Sequence variants of a nanobody designed against a Priestia GK1464-like protein

The target is a GK1464-like domain-containing protein from Priestia.

Target sequence: MEYVKRETAISELTHHMDDILNKYNLQGVSVYEEEGEGNHYYLGYTVKKDDHVFMLNRPYIKDKDGKLAVEKQEWTVQGNEGETNGYTSLEDAFQKIDEIIH

Starting nanobody (VHH) sequence, numbered sequentially along the chain: QLQLVETGGGLVKPGGSLRLSCVVSGFTFRVLIEAWVRQAPGKELEWVSDISETFPSTYYADSVKGRFTISTDNAKNTLYLQMSSLKPEDTAVYYCARLVVYRTKLRWYWGQGTQVTVSS

The predicted pose of the binder on its target:
């Protein structure tokens, strides 16, 4: 596992926001961050597409110094009433979002 | 538990004004969207207005543009709807709602509603 500073992980996500907004025709995108139980940590995006809001997040593990490493190279898509996981790319995750909307 | 309580409803004559308030209490969650939604008698829910610092954004339904203003006071955990130039068709129960995040779960929370009646 490669551990990086929290700010580095967030900066990487932030760097891609404009591309994601345009590529997937979103009405909004923001970086999502939440501390989990124990040493678990969640980073990803909250997105607005049409009249729907979704979260796409990826699990991280935090070390003693507060540095983060990707725990699993996949995305989880979470909507209002449920979630699905196992998307190995954002493209696959957004394909699922499009299925839910339509 | 997260609780939303609306106040400020009442009976008002056409052309009048009211200010609705929605106070949040209980555990604090990250808020994505704050909204006002109304239901007139015998009708479906109508999305009146919402506001978000996250996206950021402000939305108004065409039926209320120029007459209603949504705002927040984060120091008081309060959402407002300033209603002006009220019409009989604004008669409805007004609900506040918040889309929040807790442990990667998205959840809409709703208030109990406050009655607004616009009548001569």
């Amino acid at each position: 596992m490669e551990y990086v500073k929290r700010e580095t992980a967030i900066s990487e996500l932030t760097h891609h926001m404009d591309d994601i907004l345009n590529k997937y025709n979103l009405q909004g995108v923001s970086v999502y961050e939440e501390e989990g139980e124990g040493n678990h940590y969640y980073l990803g995006y909250t997105v607005k597409k049409d009249d729907h809001v979704f979260m796409l997040n990826r699990p991280y593990i935090k070390d003693k110094d507060g540095k983060l490493a990707v725990e699993k190279q996949e995305w989880t898509v979470q909507g209002n009433e449920g979630e699905t996981n196992g998307y190995t790319s954002l493209e696959d995750a957004f394909q699922k979002i499009d299925e839910i909307i339509h | 538990q997260l609780q939303l309580v609306e106040t400020g409803g009442g009976l008002v004559k056409p052309g009048g004004s009211l200010r609705l308030s929605c106070v949040v209490s209980g555990f604090t969650f990250r808020v994505l969207i704050e909204a006002w939604v109304r239901q007139a008698p015998g009708k479906e829910l109508e999305w009146v207005s919402d506001i978000s610092e996250t996206f950021p954004s402000t939305y108004y339904a065409d039926s209320v543009k120029g007459r209603f203003t949504i705002s927040t006071d984060n120091a008081k955990n309060t959402l407002y709807l300033q209603m002006s130039s009220l019409k009989p068709e604004d008669t409805a129960v007004y609900y506040c709602a918040r889309l929040v995040v807790y442990r990667t779960k998205l959840r809409w929370y709703w208030g109990q509603g406050t009655q607004v009646t616009v009548s001569s």

All structures and binding outcomes described here are computed predictions, not measurements.

1. For L32N, predicted binding deteriorates relative to the parent sequence, here the starting design. Binder L32, in CDR1, rests against T46 on a target strand, whereas the variant cannot be placed reliably on the target. Asparagine is close to leucine in size but polar, which suggests that the contact depends on a nonpolar side chain. L32 is kept.

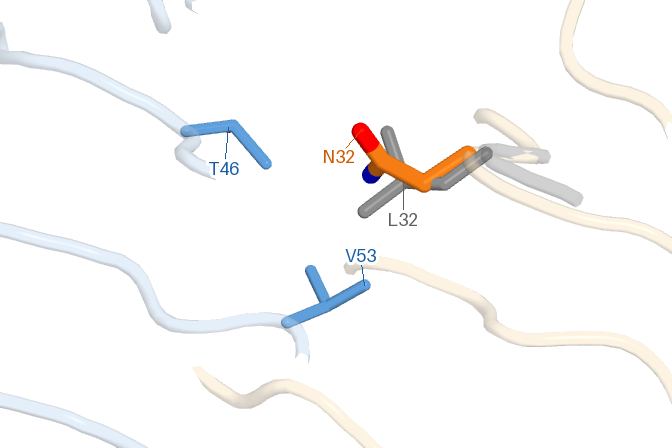
L32N beside target T46 and V53, with the old side chain in gray, the new one in orange and target residues in blue. Each close-up shows one of several predicted models, with close polar atoms joined by dashes; some don't hold up in repeat predictions, and the text doesn't count them.

2. Should F55Y be made, recognition of the target is predicted to deteriorate. Binder F55, in CDR2, sits among target G28, T46, V47, K48 and V53, and the variant has no dependable binding mode. Tyrosine adds only a hydroxyl, so this largely nonpolar site may lack either the room or a hydrogen-bond partner for it. The mutation is discarded.

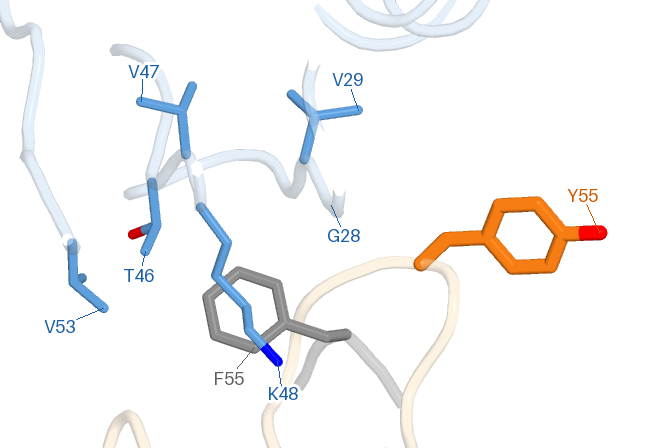
F55Y with target G28, V29, T46, V47, K48 and V53.

3. With K105D and L106I, computed affinity is diminished versus the parent sequence. In CDR3, K105 only grazes target M55, Q78 and E83, while L106 lies across target V53, F54, M55, Q78 and G79. The variant's contacts are uncertain. Aspartate could be repelled by E83, and β-branched isoleucine could fit less well than leucine, but the effects cannot be separated. Neither mutation is kept.

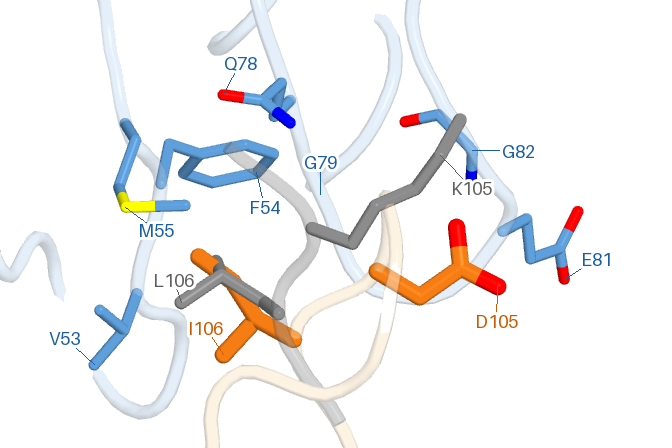
K105D and L106I near target V53, F54, M55, Q78 and G79.

4. Together, F55L and L106I are expected to leave the binder holding the target less tightly. The original side chains both touch target V53, with F55 extending to target T46 and K48, and L106 to target Q78 and G79. No well-defined complex emerges for the variant, which is dropped. Both replacements are hydrophobic, so shape or size probably matters at one position at least.

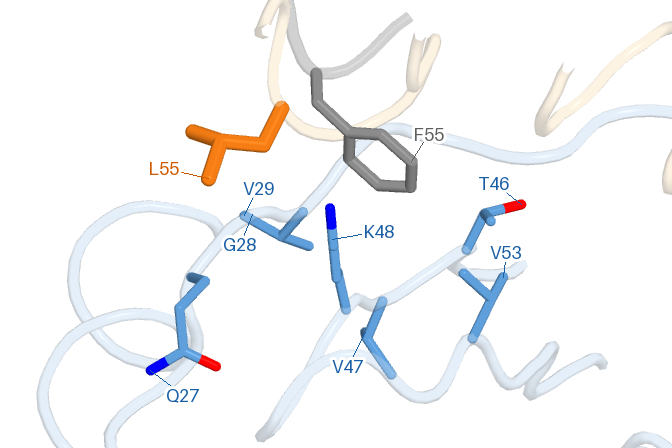
F55L among target G28, T46, V47, K48 and V53.

5. Of the parent sequence and the R103Y/K105T variant, the better predicted binder is the parent. Binder R103, in CDR3, makes a salt bridge with target E37 and a backbone hydrogen bond to target E34, while K105 lies near target E83. The variant's position on the target is unresolved. Removing positive charge near these glutamates is a plausible cause, though neither mutation is tested alone. Both basic residues stay.

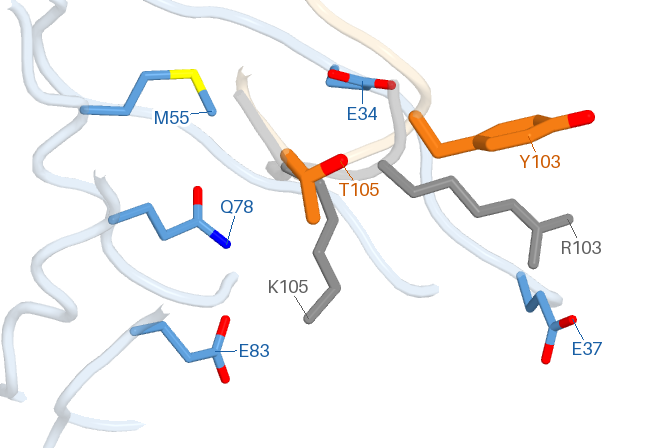
R103Y and K105T with target E34, E37, M55, Q78 and E83.

6. For I33T with R103I, modelled binding weakens relative to the parent sequence. Binder I33, in CDR1, contacts target V53, and R103 pairs with target E37. Threonine offers less nonpolar surface and isoleucine cannot form a salt bridge, so either change might explain why the variant lacks a reliable bound structure. The parent sequence stands.

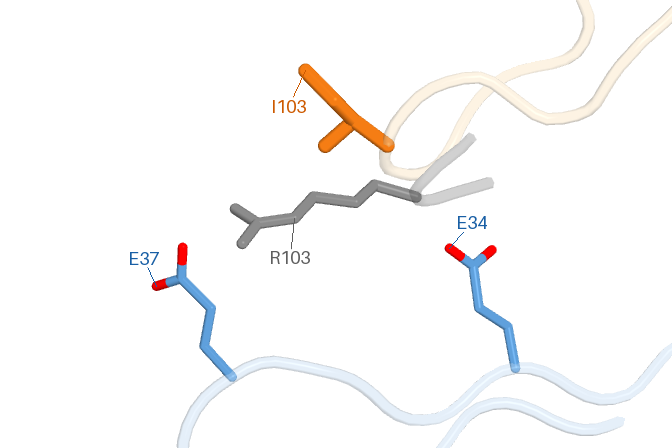
R103I near target E34 and E37, with the variant laid onto the parent's pose.

7. Should F55Y and L106T be combined, recognition of the target is expected to decline. The parent's contacts from these positions, around target V53, cannot be confirmed in the variant, and it is not kept. Both mutations bring a hydroxyl to nonpolar contacts. Because F55Y is already unfavorable alone, the result says little about threonine at binder position 106.

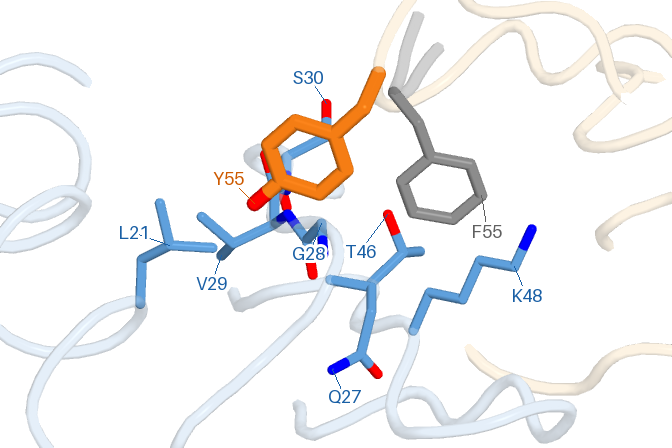
F55Y, overlaid on the parent's pose, near target Q27, G28, V29, T46 and K48.

8. With L32H, predicted affinity falls below that of the parent sequence. The leucine's contact with target T46 gives way to an ill-defined interface. Histidine and asparagine differ in shape, yet both are more polar than leucine and both fare worse, which supports a preference for a nonpolar residue here. Leucine again stays.

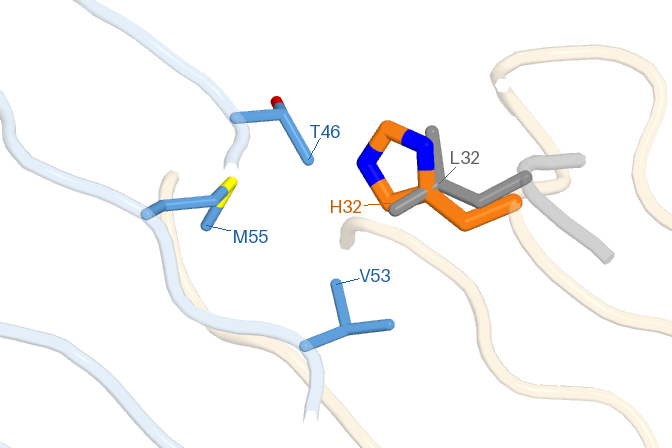
L32H with target T46, V53 and M55.

9. W108Y is predicted to leave the binder holding the target about as tightly. Binder W108, in CDR3, only brushes N80 in a target loop. Tyrosine sits more fully against that residue, while the backbone hydrogen bond from binder T104 to target Y32 is lost. These changes may offset each other, or both may be minor. With no clear gain, W108 is retained.

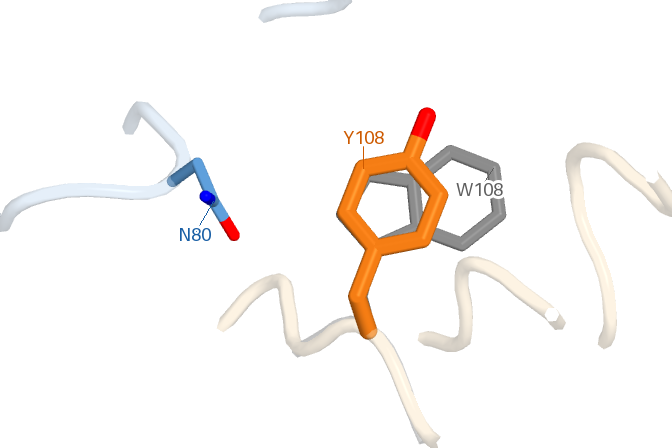
W108Y beside target N80.

10. Of the parent sequence and the V101I/T104W variant, the better predicted binder is the variant. In CDR3, I101 meets target Y32 and M55, as valine does. W104 keeps the threonine's contacts with target Y32 and Y42 and extends to E34 and G36, while its backbone hydrogen bonds go to target E34 and Q78 instead of Y32 and E34. Binder S57 also gains a hydrogen bond to target K48. Added nonpolar bulk may fill the interface better, but neither mutation can be credited alone. This variant becomes the parent sequence.

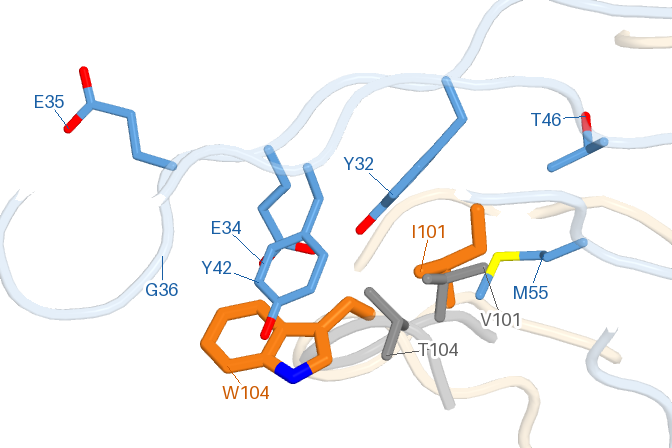
V101I and T104W with target Y32, E34, G36, Y42 and M55.

11. For F55Y with R103K, predicted binding deteriorates sharply relative to the new parent sequence. In the parent, F55 contacts target G28, V47, K48 and V53, and R103 forms a salt bridge with target E37. The variant has no trustworthy placement and is discarded. Lysine preserves the charge with a shorter reach, but any cost of that is confounded with the added hydroxyl at binder position 55.

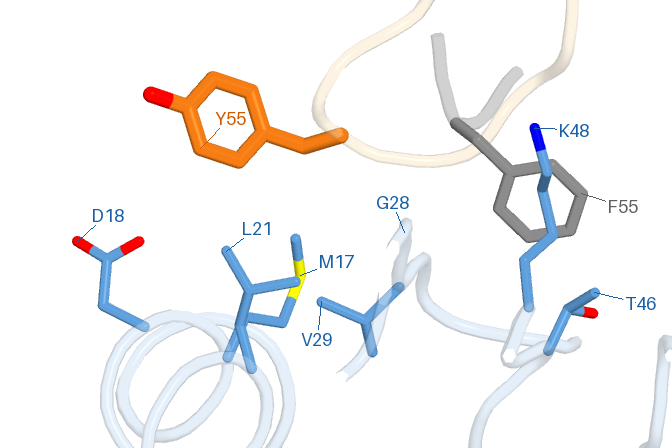
F55Y near target L21, G28, V29, T46 and K48.

12. Should I101D and R103K be made, modelled recognition of the target deteriorates greatly. Neither the contacts of binder I101 with target Y32 and M55 nor the salt bridge to target E37 can be established for the variant. Burying a carboxylate against aromatic and methionine side chains is likely to be costly, although the lysine may also contribute. Neither mutation is carried forward.

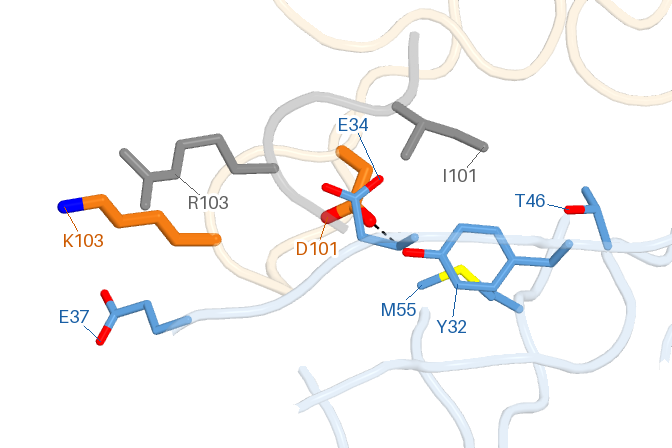
I101D and R103K with target Y32, E34, E37, T46 and M55.

13. With R30I and W104T, computed affinity is improved over the parent sequence. In CDR1, I30 lies against target Y32, as the arginine does in the parent. The restored T104 keeps the backbone hydrogen bonds to target E34 and Q78, but its packing narrows to target Y42, and binder L106 loses contact with target M55. The contacts do not explain the gain, although isoleucine may suit the tyrosine ring better than arginine. Tryptophan at position 104 appears dispensable. This variant, carrying R30I and V101I relative to the start, becomes the parent sequence.

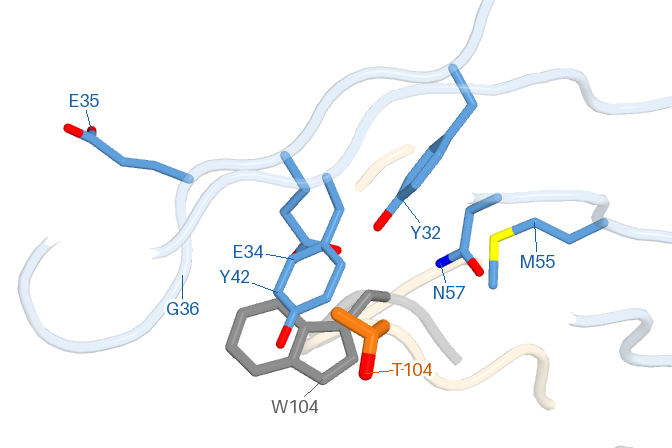
W104T with target Y32, E34, G36, Y42 and M55.

14. I33W is expected to leave the nanobody binding the target about as tightly. Binder I33 now makes only marginal contact with target V53, whereas tryptophan settles against both V53 and K48 of the target. The position seems to have room for a large ring, but the added contact brings no clear advantage, and I33 is kept.

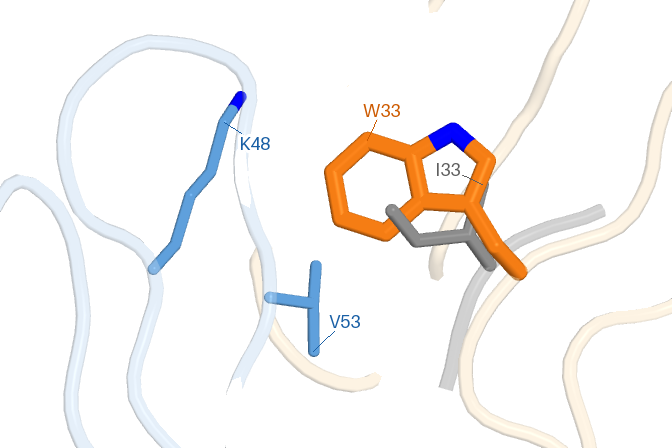
I33W beside target K48 and V53.

15. Of the parent sequence and the V100G variant, the better predicted binder is the variant, by a wide margin. Neither valine nor glycine at this CDR3 position makes a persistent contact with the target, so direct contacts do not account for the result. Glycine may allow a backbone conformation, or relieve crowding, that helps neighbors such as binder I101 sit against the target. V100G joins the parent sequence.

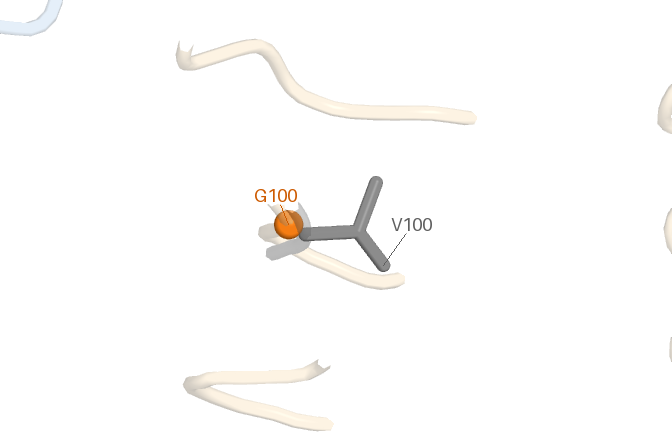
V100G, with no target residue close enough to be drawn.

16. For K105N with L106H, computed binding weakens greatly relative to the parent sequence. Binder K105 now forms a salt bridge with target E83, while L106 rests on target Q78 and G79 and makes a backbone hydrogen bond to Q78. The variant yields no reliable complex and is dropped. Loss of the charge pair, replacement of leucine by a polar ring, or both could be responsible.

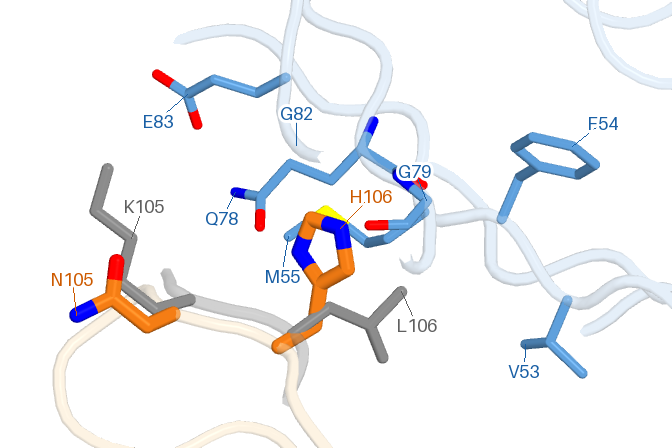
K105N and L106H, laid onto the parent's pose, near target V53, M55, Q78, G79 and E83.

17. Should I101F and Y102R be made, recognition of the target is predicted to fall steeply. Binder I101 fits against target Y32 and M55, while Y102 only skims target E34. How the variant would sit is uncertain. Phenylalanine may be too bulky for a site that accepts valine and isoleucine, or Y102 may help to shape CDR3. Neither mutation is adopted.

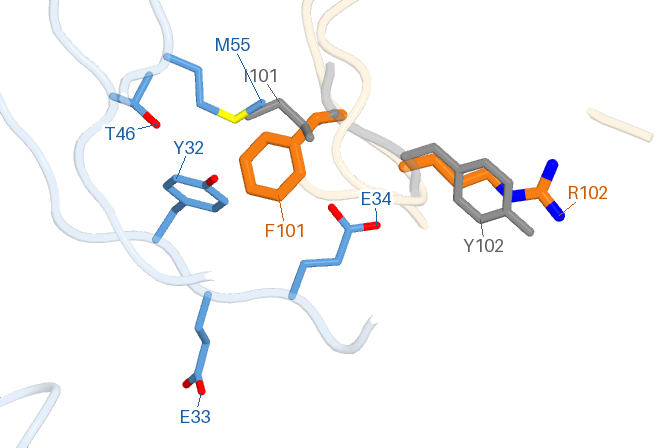
I101F and Y102R with target Y32, E33, E34, T46 and M55.

The best design overall is variant 15, which carries R30I, V100G and V101I. It is predicted to bind far better than the starting design, and its interface is modelled with confidence.

Final sequence: QLQLVETGGGLVKPGGSLRLSCVVSGFTFIVLIEAWVRQAPGKELEWVSDISETFPSTYYADSVKGRFTISTDNAKNTLYLQMSSLKPEDTAVYYCARLGIYRTKLRWYWGQGTQVTVSS

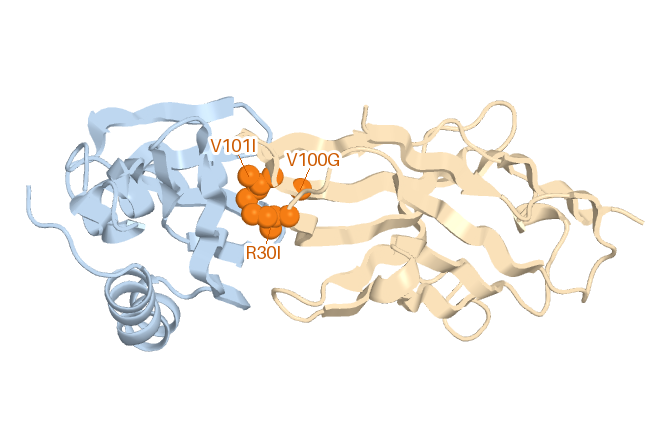
The whole final complex, with the target in pale blue, the binder in pale orange and side chains that differ from the start as orange spheres.

The predictions favor a binder that lays nonpolar side chains across the target's strands. Binder F55 covers target G28, T46, V47, K48 and V53, supported by L32 on target T46 and L99 on target V53. Single mutations show that phenylalanine is preferred to tyrosine at binder position 55, and leucine to asparagine or histidine at position 32. Binder I30 and I101 both meet target Y32, with I101 also reaching target M55. These medium-sized aliphatic residues are favored as a pair, although their separate contributions are unknown.

Polar contacts complete the modelled interface. Binder S57 hydrogen-bonds to target K48, and K105 pairs with target E83. Backbone hydrogen bonds link binder R103 and T104 to target E34, and binder T104 and L106 to target Q78. The predictions favor keeping arginine at 103, lysine at 105 and leucine at 106, with the caveat that each is only ever replaced alongside another mutation. They strongly favor glycine over valine at binder position 100, despite its lack of a lasting target contact.

The changes to avoid are polar groups at binder positions 32 and 55 and, less certainly, an acidic or bulky aromatic residue at 101 or loss of positive charge at 103 and 105. Tryptophan at 33 and tyrosine at 108 are tolerated, but their added contact brings no predicted gain in binding.